# Fitting a nanobody to a charged, partly aromatic surface

A surface that mixes charged side chains with aromatic rings poses a chemical problem: a binder must cover the rings without stripping nearby charges of water and leaving them unpartnered. Here that surface is a largely helical site on a carboxymuconolactone decarboxylase-like domain-containing protein from Pseudomonadota, and the binder is a nanobody.

Target sequence: MEDLDHYEAIPEFNRLRNEVLWGDVWKQTELSLRDRSLVTCAILGALGKTSELEYHMGLGIENGLTPDELRGLVVQLAIYSGWPNGVAAAKAGLAIFKADSQKSE

Starting nanobody: QVQLVETGGGLVQPGGSLRLSCAASGFNIAVSWMGWARQVPGKGLEWVSRITISGSTEYQDSVKGRFTISRDNAKSTVYLQMNSLKPEDTAVYYCAKVAFDPDDGINLWGQGTQVTVSS

Predicted complex (target, then binder):
Amino acid sequence: MEDLDHYEAIPEFNRLRNEVLWGDVWKQTELSLRDRSLVTCAILGALGKTSELEYHMGLGIENGLTPDELRGLVVQLAIYSGWPNGVAAAKAGLAIFKADSQKSE
Amino acid sequence: QVQLVETGGGLVQPGGSLRLSCAASGFNIAVSWMGWARQVPGKGLEWVSRITISGSTEYQDSVKGRFTISRDNAKSTVYLQMNSLKPEDTAVYYCAKVAFDPDDGINLWGQGTQVTVSS
Repeated sequence: MEDLDHYEAIPEFNRLRNEVLWGDVWKQTELSLRDRSLVTCAILGALGKTSELEYHMGLGIENGLTPDELRGLVVQLAIYSGWPNGVAAAKAGLAIFKADSQKSE
Repeated sequence: QVQLVETGGGLVQPGGSLRLSCAASGFNIAVSWMGWARQVPGKGLEWVSRITISGSTEYQDSVKGRFTISRDNAKSTVYLQMNSLKPEDTAVYYCAKVAFDPDDGINLWGQGTQVTVSS
């Protein structure tokens, strides 16, 4: 596919992603990378953005979250944002949770 | 150190097949979105394929049905099986860890492997 993707089609959106989102906000230290990932996962889960949640759960692990903390996030989402959001979040994290369970054998 | 190393490129006739491999080290591909991009002569970089943590895949329209991305988390390796190759598939192919911040090297790329499709 040689068509413009959504970032190329909207140059200011792409600039803000590069310079502000990743280049500034994610580098700020009021929240650690770990905590910033947890907050981001919570927002995505509450908004039902399941594909982005899966991505950010993975990044969260790299930033210091544990699979148990992500399990806790799923429970928190189910209670505060609705049970279906909790189910979707559980599914988004399922590959991570299964791999973690296999390590505990 | 975080590193991606692509292998498996080469010269192949139209209609042929190649399998590219990407060995990852320094991070856990099992918690990463991984993908392939290519630098086509005379054009910029274009995405080719992506695989998510759960194993869902997406492909550029021009390669759908011909290319297959997969991964083996135990071997820390991502693959691109390329079938029915065409001259327009000629490019340097890069393995990538999905990232959005170019200033941080979040678009982690290997050094690339050349694929040339020509009679």

All structures and binding outcomes here are computed, and none has been measured. Numbering is sequential along each chain rather than by an antibody scheme. Mutations are always in the binder, whose binding loops are CDR1, CDR2 and CDR3. Each design is built from and compared with the template, the best design so far.

## p.Thr52Arg, p.Ser54Lys and p.Val98Leu

Q: In CDR2, Thr52 grazes target Glu54 and Ser54 hydrogen-bonds to it, while CDR3's Val98 brushes target Tyr55. Is this design predicted to be the better binder?

A: No, predicted far worse, with no reliable binding pose. Positive charge near a glutamate looks attractive, but long side chains may disrupt the close hydrogen bonding.

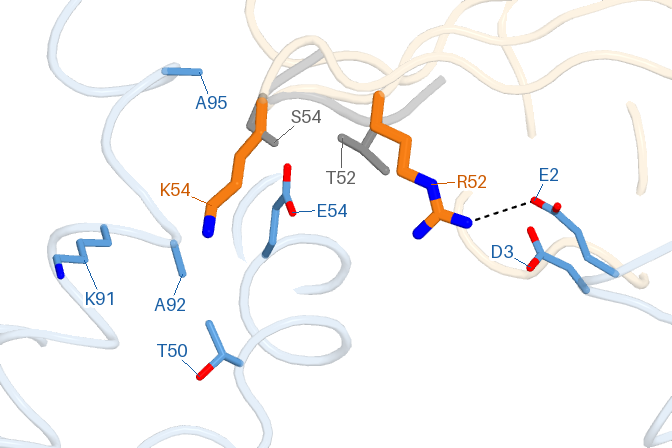
The p.Ser54Lys and p.Thr52Arg sites near target Glu54 and Lys91, with old side chains gray, new ones orange and target residues blue. The close-ups each come from a single predicted structure, whose polar contacts are dashed; the text goes by what most predictions agree on, which may be fewer bonds.

## p.Val31Gly, p.Phe100Trp and p.Asp104Asn

Q: CDR1's Val31 rests against target Gly58 and Ile61. In CDR3, Phe100 meets target Trp22 and Tyr55, and Asp104 skims that tryptophan. Hypothetically, would these mutations make binding worse or better?

A: Far worse, by prediction, and the binder cannot be placed with confidence. Glycine removes a packing side chain, and tryptophan may crowd the target's rings.

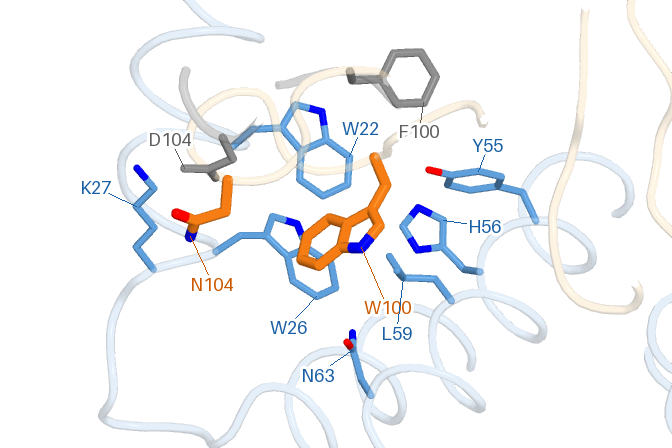
The p.Phe100Trp and p.Asp104Asn sites with target Trp22 and Tyr55.

## p.Val31Asn, p.Thr52Tyr and p.Ile53Trp

Q: Binder Val31 covers target Gly58 and Ile61, while CDR2's Ile53 leans on target Glu54 and Thr52 just reaches it. Is this design expected to be a stronger binder?

A: No, it is modelled as much weaker, and no convincing complex emerges. The added rings may be too bulky here.

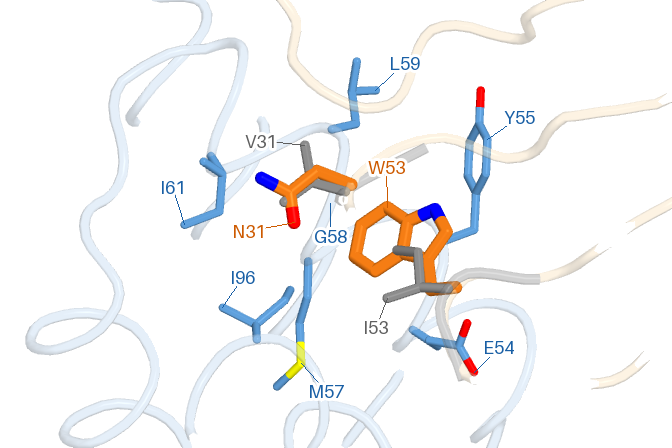
The p.Ile53Trp and p.Val31Asn sites with target Glu54, Gly58 and Ile61.

## p.Phe100Tyr and p.Asp103Pro

Q: Binder Phe100 touches target Trp22 and Tyr55, and its backbone hydrogen-bonds to target Arg17. Asp103, also in CDR3, has no lasting partner. Is this design predicted to bind worse than the template?

A: No, it is predicted to bind better and becomes the template. In a shifted pose, Tyr100 lies against target Glu52 and Tyr55, hydrogen-bonding to the glutamate, and Pro103 covers target Trp22. Binder Ala99 now meets target Tyr55, and binder Asp101 engages target Tyr7 and Arg17. The new hydroxyl and a stiffer loop may both help, but neither mutation is tested alone.

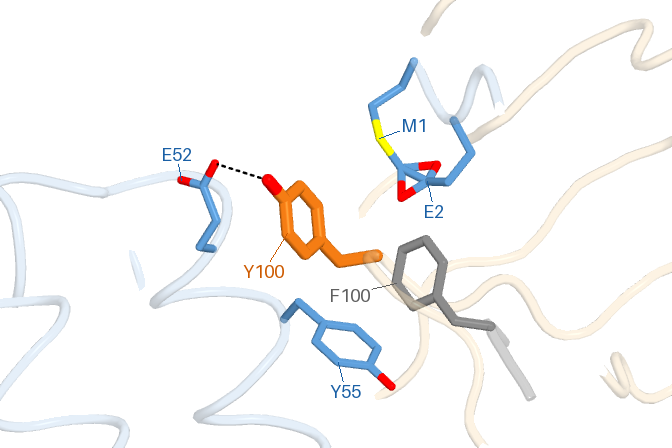
The p.Phe100Tyr site with target Glu52 and Tyr55.

## p.Val31Arg, p.Thr52His and p.Glu58Met

Q: Binder Val31 now nestles among target Gly58, Ile61 and Ile96. In CDR2, Thr52 grazes target Glu54, and Glu58 hydrogen-bonds to the backbone of target Met1. Is this design predicted to be the better binder?

A: No, predicted far worse, without a dependable pose. Arginine plausibly fits poorly into valine's compact, nonpolar niche.

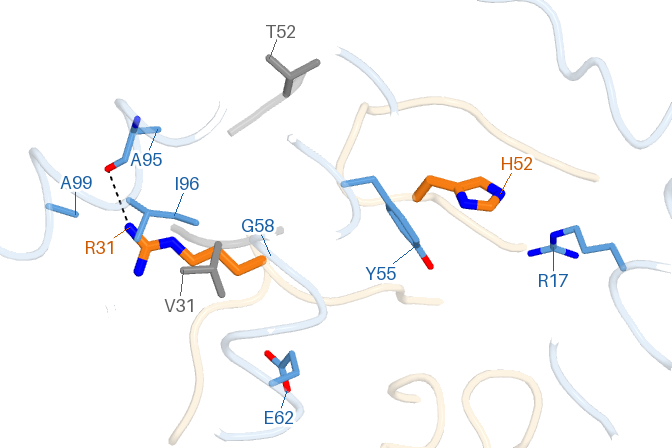
The p.Val31Arg and p.Thr52His sites with target Tyr55, Gly58 and Ile96.

## p.Glu58Val and p.Lys97Arg

Q: Binder Glu58 holds target Met1, and CDR3's Lys97 forms a salt bridge with target Glu62. Hypothetically, would these mutations weaken or strengthen binding?

A: They are predicted to weaken it. Val58 scarcely reaches target Met1, and Arg97 loses the salt bridge. Arginine keeps the charge, so its different shape may be the obstacle.

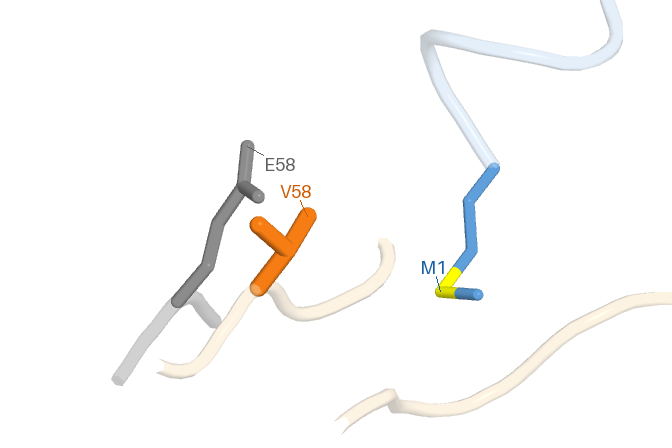
The p.Glu58Val site with target Met1.

## p.Val31Ile, p.Ile53Leu and p.Pro102Asp

Q: Binder Val31 sits against target Gly58, Ile61 and Ile96, and Ile53 against target Glu54. The backbone of CDR3's Pro102 hydrogen-bonds to target Arg17. Is this design expected to bind more strongly?

A: No, its computed binding is far weaker and its placement uncertain. Even conservative swaps can spoil a close fit, although the new charge could equally be responsible.

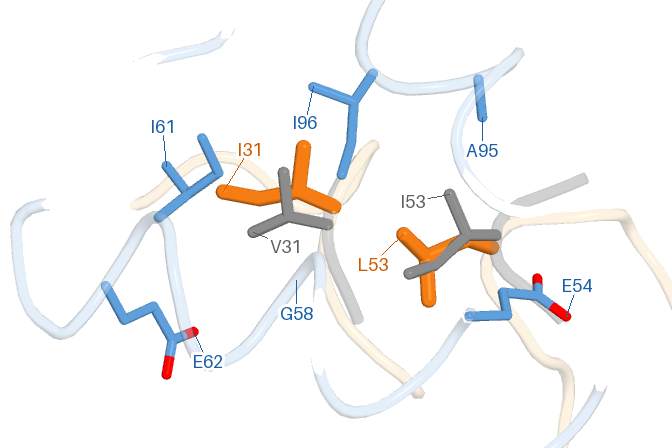
The p.Val31Ile and p.Ile53Leu sites with target Glu54, Ile61 and Ile96.

## p.Pro103Tyr

Q: Binder Pro103 lies against target Trp22. Is a design with tyrosine here predicted to bind worse than the template?

A: Yes, predicted worse. The pose moves, and Tyr103 meets target Asp5 and His6 instead. Binder Asp101 gains a hydrogen bond to that histidine, but CDR3 loses backbone bonds to target Trp22 and Arg17. Proline probably helps shape this loop.

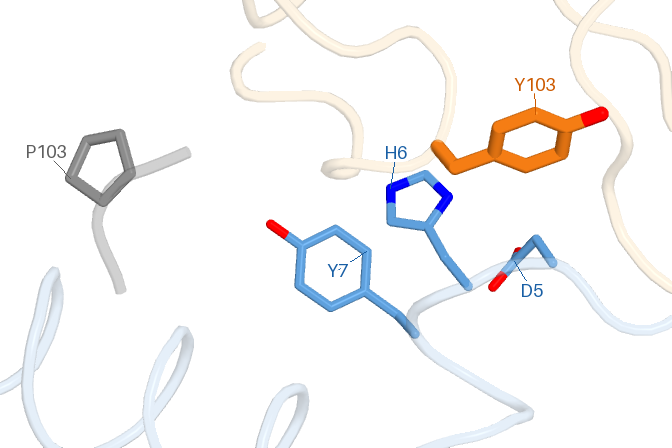
The p.Pro103Tyr site with target Asp5, His6 and Tyr7.

## p.Val31Ser and p.Glu58Arg

Q: Binder Val31 contacts target Gly58, Ile61 and Ile96, and binder Glu58 holds target Met1. Is this design predicted to be the better binder?

A: No, predicted far worse. Ser31 no longer reaches target Ile96, Arg58 finds no stable partner, and binder Asp101 loses its packing against target Arg17. These losses may add up.

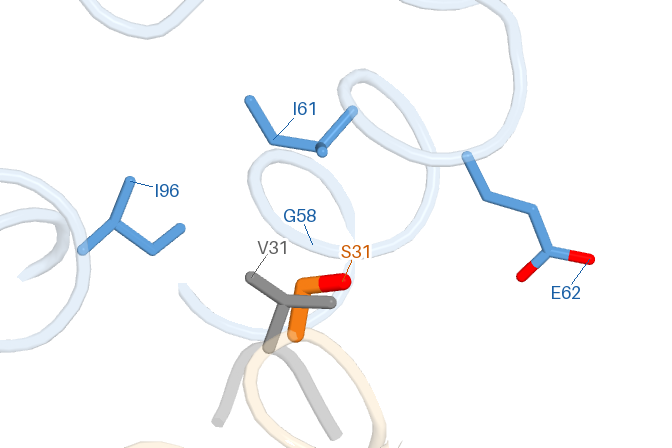
The p.Val31Ser site with target Gly58, Ile61 and Ile96.

## p.Pro102Ser

Q: The backbone of binder Pro102 hydrogen-bonds to target Arg17. Hypothetically, would serine make binding worse or better?

A: Better, by prediction, and this becomes the template. The pose shifts, leaving Ser102 without a consistent contact. Binder Tyr100 loses its hydrogen bond to target Glu52, and binder Asp101 its backbone bond to target Trp22. The contacts do not explain the gain, though serine may let the loop relax.

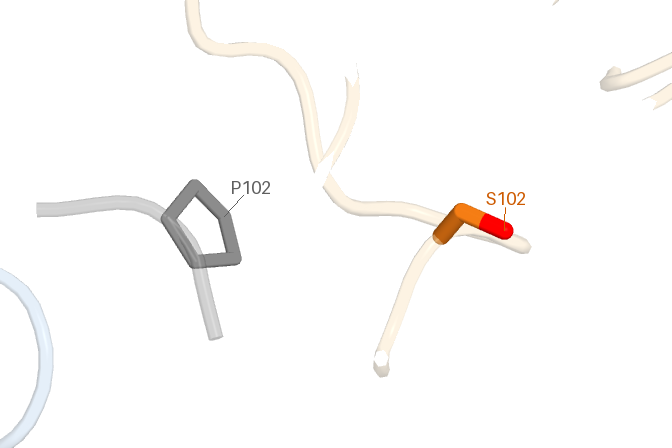
The p.Pro102Ser site, with no target residue near enough to be drawn.

## p.Val31Tyr, p.Thr52Leu and p.Ile53Asn

Q: Binder Val31 now meets target Gly58, Ile61 and Glu62. Binder Ile53 presses on target Glu54, which Thr52 brushes. Is this design expected to be a stronger binder?

A: No, it is modelled as far weaker, with no trustworthy pose. Tyrosine may be too large to lie so close to the helix.

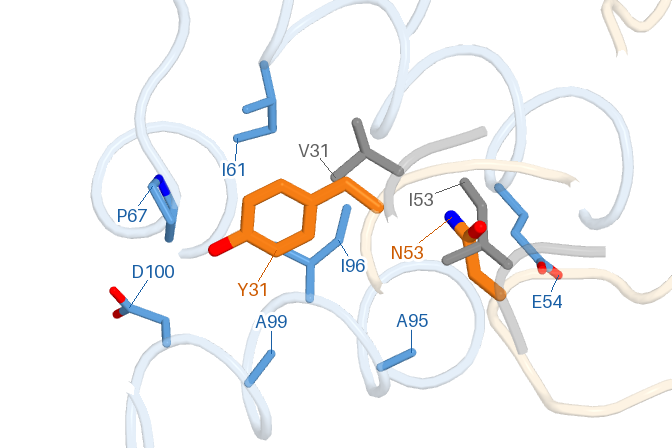
The p.Val31Tyr and p.Ile53Asn sites with target Glu54, Ile61 and Ile96.

## p.Ser54Arg, p.Asp101Glu and p.Gly105Asp

Q: Binder Ser54 hydrogen-bonds to target Glu54. In CDR3, Asp101 hydrogen-bonds to target Tyr7 and forms a salt bridge with target Arg17, which Gly105 skims. Is this design predicted to bind worse than the template?

A: Yes, predicted far worse, and its position is unresolved. Longer side chains may overshoot well-spaced polar partners.

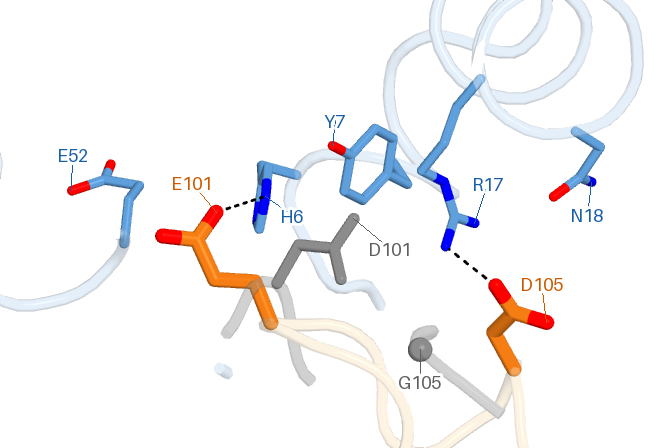
The p.Asp101Glu and p.Gly105Asp sites with target Tyr7, Arg17 and Asn18.

## p.Ile53Pro and p.Pro103Tyr

Q: Binder Ile53 rests on target Glu54, while Pro103 now only grazes target Asp5. Is this design predicted to be the better binder?

A: No, predicted far worse, with no reliable complex. Proline may distort CDR2, and Tyr103 is already unfavorable alone on the previous template.

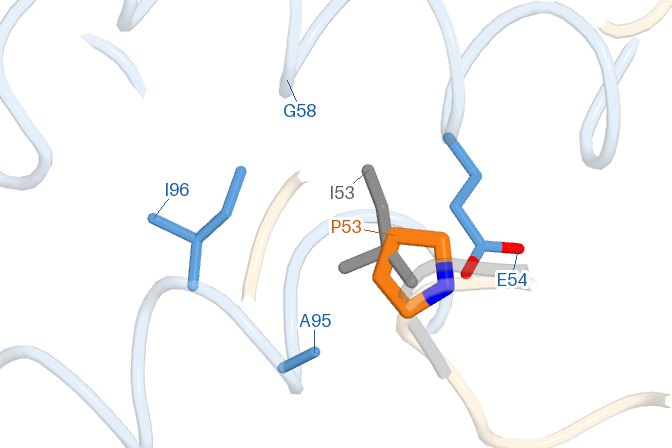
The p.Ile53Pro site with target Glu54 and Gly58.

## p.Ser32Thr, p.Ile53Pro and p.Ser54Thr

Q: CDR1's Ser32 hydrogen-bonds to target Glu62, while binder Ile53 and Ser54 hold target Glu54. Hypothetically, would these mutations make binding worse or better?

A: Far worse, the prediction says, and no clear pose results. Threonine retains the hydroxyl, so its added branch or the proline may be at fault.

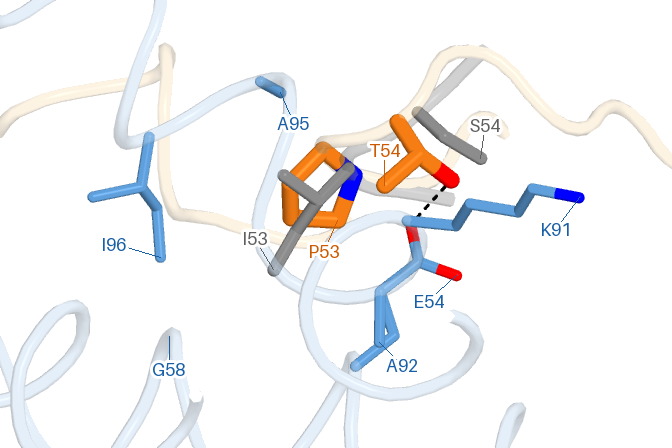
The p.Ser54Thr and p.Ile53Pro sites with target Glu54, Lys91 and Ala95.

## p.Trp33Leu and p.Asp104His

Q: CDR1's Trp33 lies against target Ser51 and Tyr55, and binder Asp104 sits near the like charge of target Asp5. Is this design expected to bind more strongly?

A: No, its computed binding is much weaker, with no credible placement. Any relief from repulsion seems outweighed, perhaps by losing the large ring.

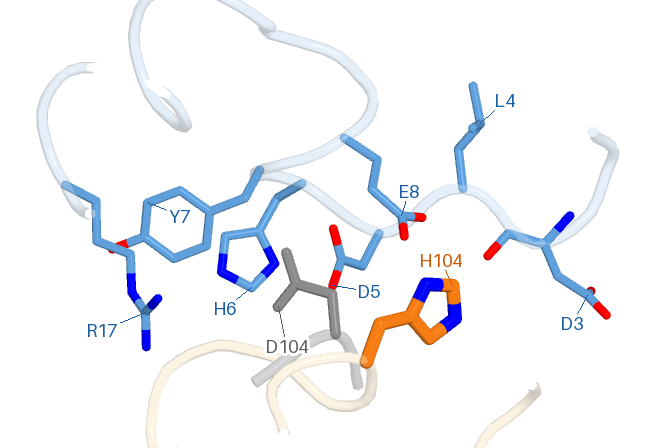
The p.Asp104His site with target Asp5, Tyr7 and Arg17.

## p.Trp33Leu

Q: Here only binder Trp33, the partner of target Ser51 and Tyr55, changes. Is this design predicted to bind worse than the template?

A: Yes, predicted far worse, again without a dependable pose. This mutation alone suffices, probably because leucine cannot replace tryptophan's broad, flat face.

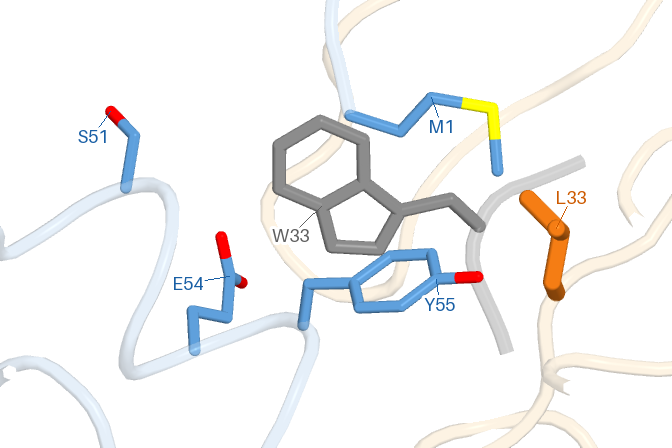
The p.Trp33Leu site with target Ser51, Glu54 and Tyr55.

## p.Thr52Asn and p.Val98Phe

Q: Binder Thr52 and Val98 make only glancing contact with target Glu54 and Tyr55, respectively. Is this design predicted to be the better binder?

A: No, predicted far worse. Asn52 still only grazes its partner, and Phe98 meets target Met1 in an altered pose. New polar bonds form, including a salt bridge from binder Arg50 to target Asp3, but binder Trp33 and Asp101 lose packing against target Ser51 and Tyr7, respectively. The added bonds apparently cannot offset a poorer fit.

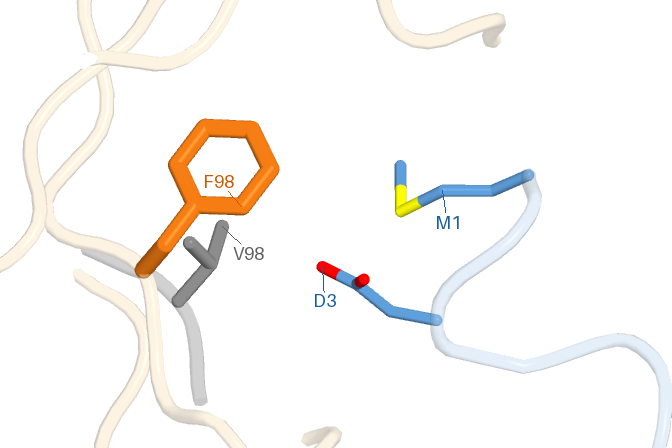
The p.Val98Phe site with target Met1 and Asp3.

## p.Ser54Asn, p.Gly105Trp and p.Asn107Trp

Q: Binder Ser54 hydrogen-bonds to target Glu54, while CDR3's Gly105 and Asn107 hardly reach target Arg17 and Tyr55, respectively. Hypothetically, would these mutations make binding worse or better?

A: Better, by prediction, and all are kept. Asn54 retains the backbone bond to target Glu54 and hydrogen-bonds to the backbone of target Lys91, Ala92 and Ala95. Trp105 covers target Arg17 and Asn18, while Trp107 meets target Trp22 and hydrogen-bonds to target Tyr55. Binder Trp33 and Thr52 also engage target Glu54. The amide seems to bridge helices while the rings fill unused space, though their contributions cannot be separated.

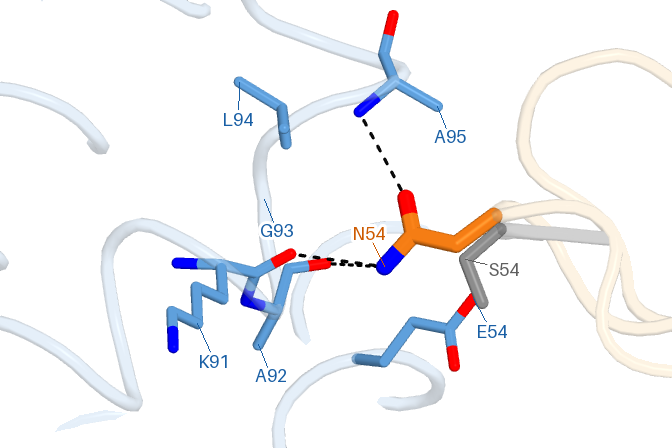
The p.Ser54Asn site with target Glu54, Lys91, Ala92 and Ala95.

## What this target wants from a binder

The best design overall carries p.Ser54Asn, p.Phe100Tyr, p.Pro102Ser, p.Asp103Pro, p.Gly105Trp and p.Asn107Trp, and is predicted to bind far better than the start, with a confidently modelled interface.

Final nanobody: QVQLVETGGGLVQPGGSLRLSCAASGFNIAVSWMGWARQVPGKGLEWVSRITINGSTEYQDSVKGRFTISRDNAKSTVYLQMNSLKPEDTAVYYCAKVAYDSPDWIWLWGQGTQVTVSS

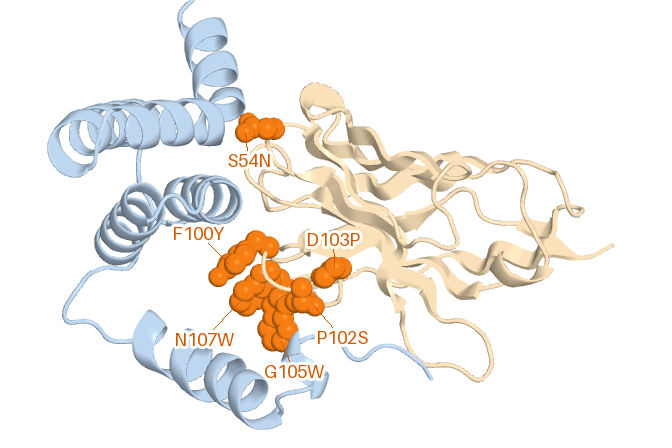
The whole final complex, with the target pale blue, the binder pale orange and side chains that differ from the start as orange spheres.

The predictions favor well-spaced partners for the target's charges: binder Ser32 and Lys97 for target Glu62, binder Thr52, Ile53 and Asn54 around target Glu54, and binder Asp101 for target Arg17. They also favor compact Val31 against target Gly58 and Ile61, aromatic binder residues Trp33, Tyr100 and Trp107 around target Tyr55, and Trp105 over target Arg17 and Asn18.

Single mutations give the clearest support to binder Trp33, Ser102 and Pro103, so avoid leucine at 33 and tyrosine at 103. More tentatively, because these changes come in combinations, the predictions disfavor replacing binder Val31, Thr52, Ile53 or Glu58, placing long basic side chains at 54, or enlarging Lys97, Val98 or Asp101.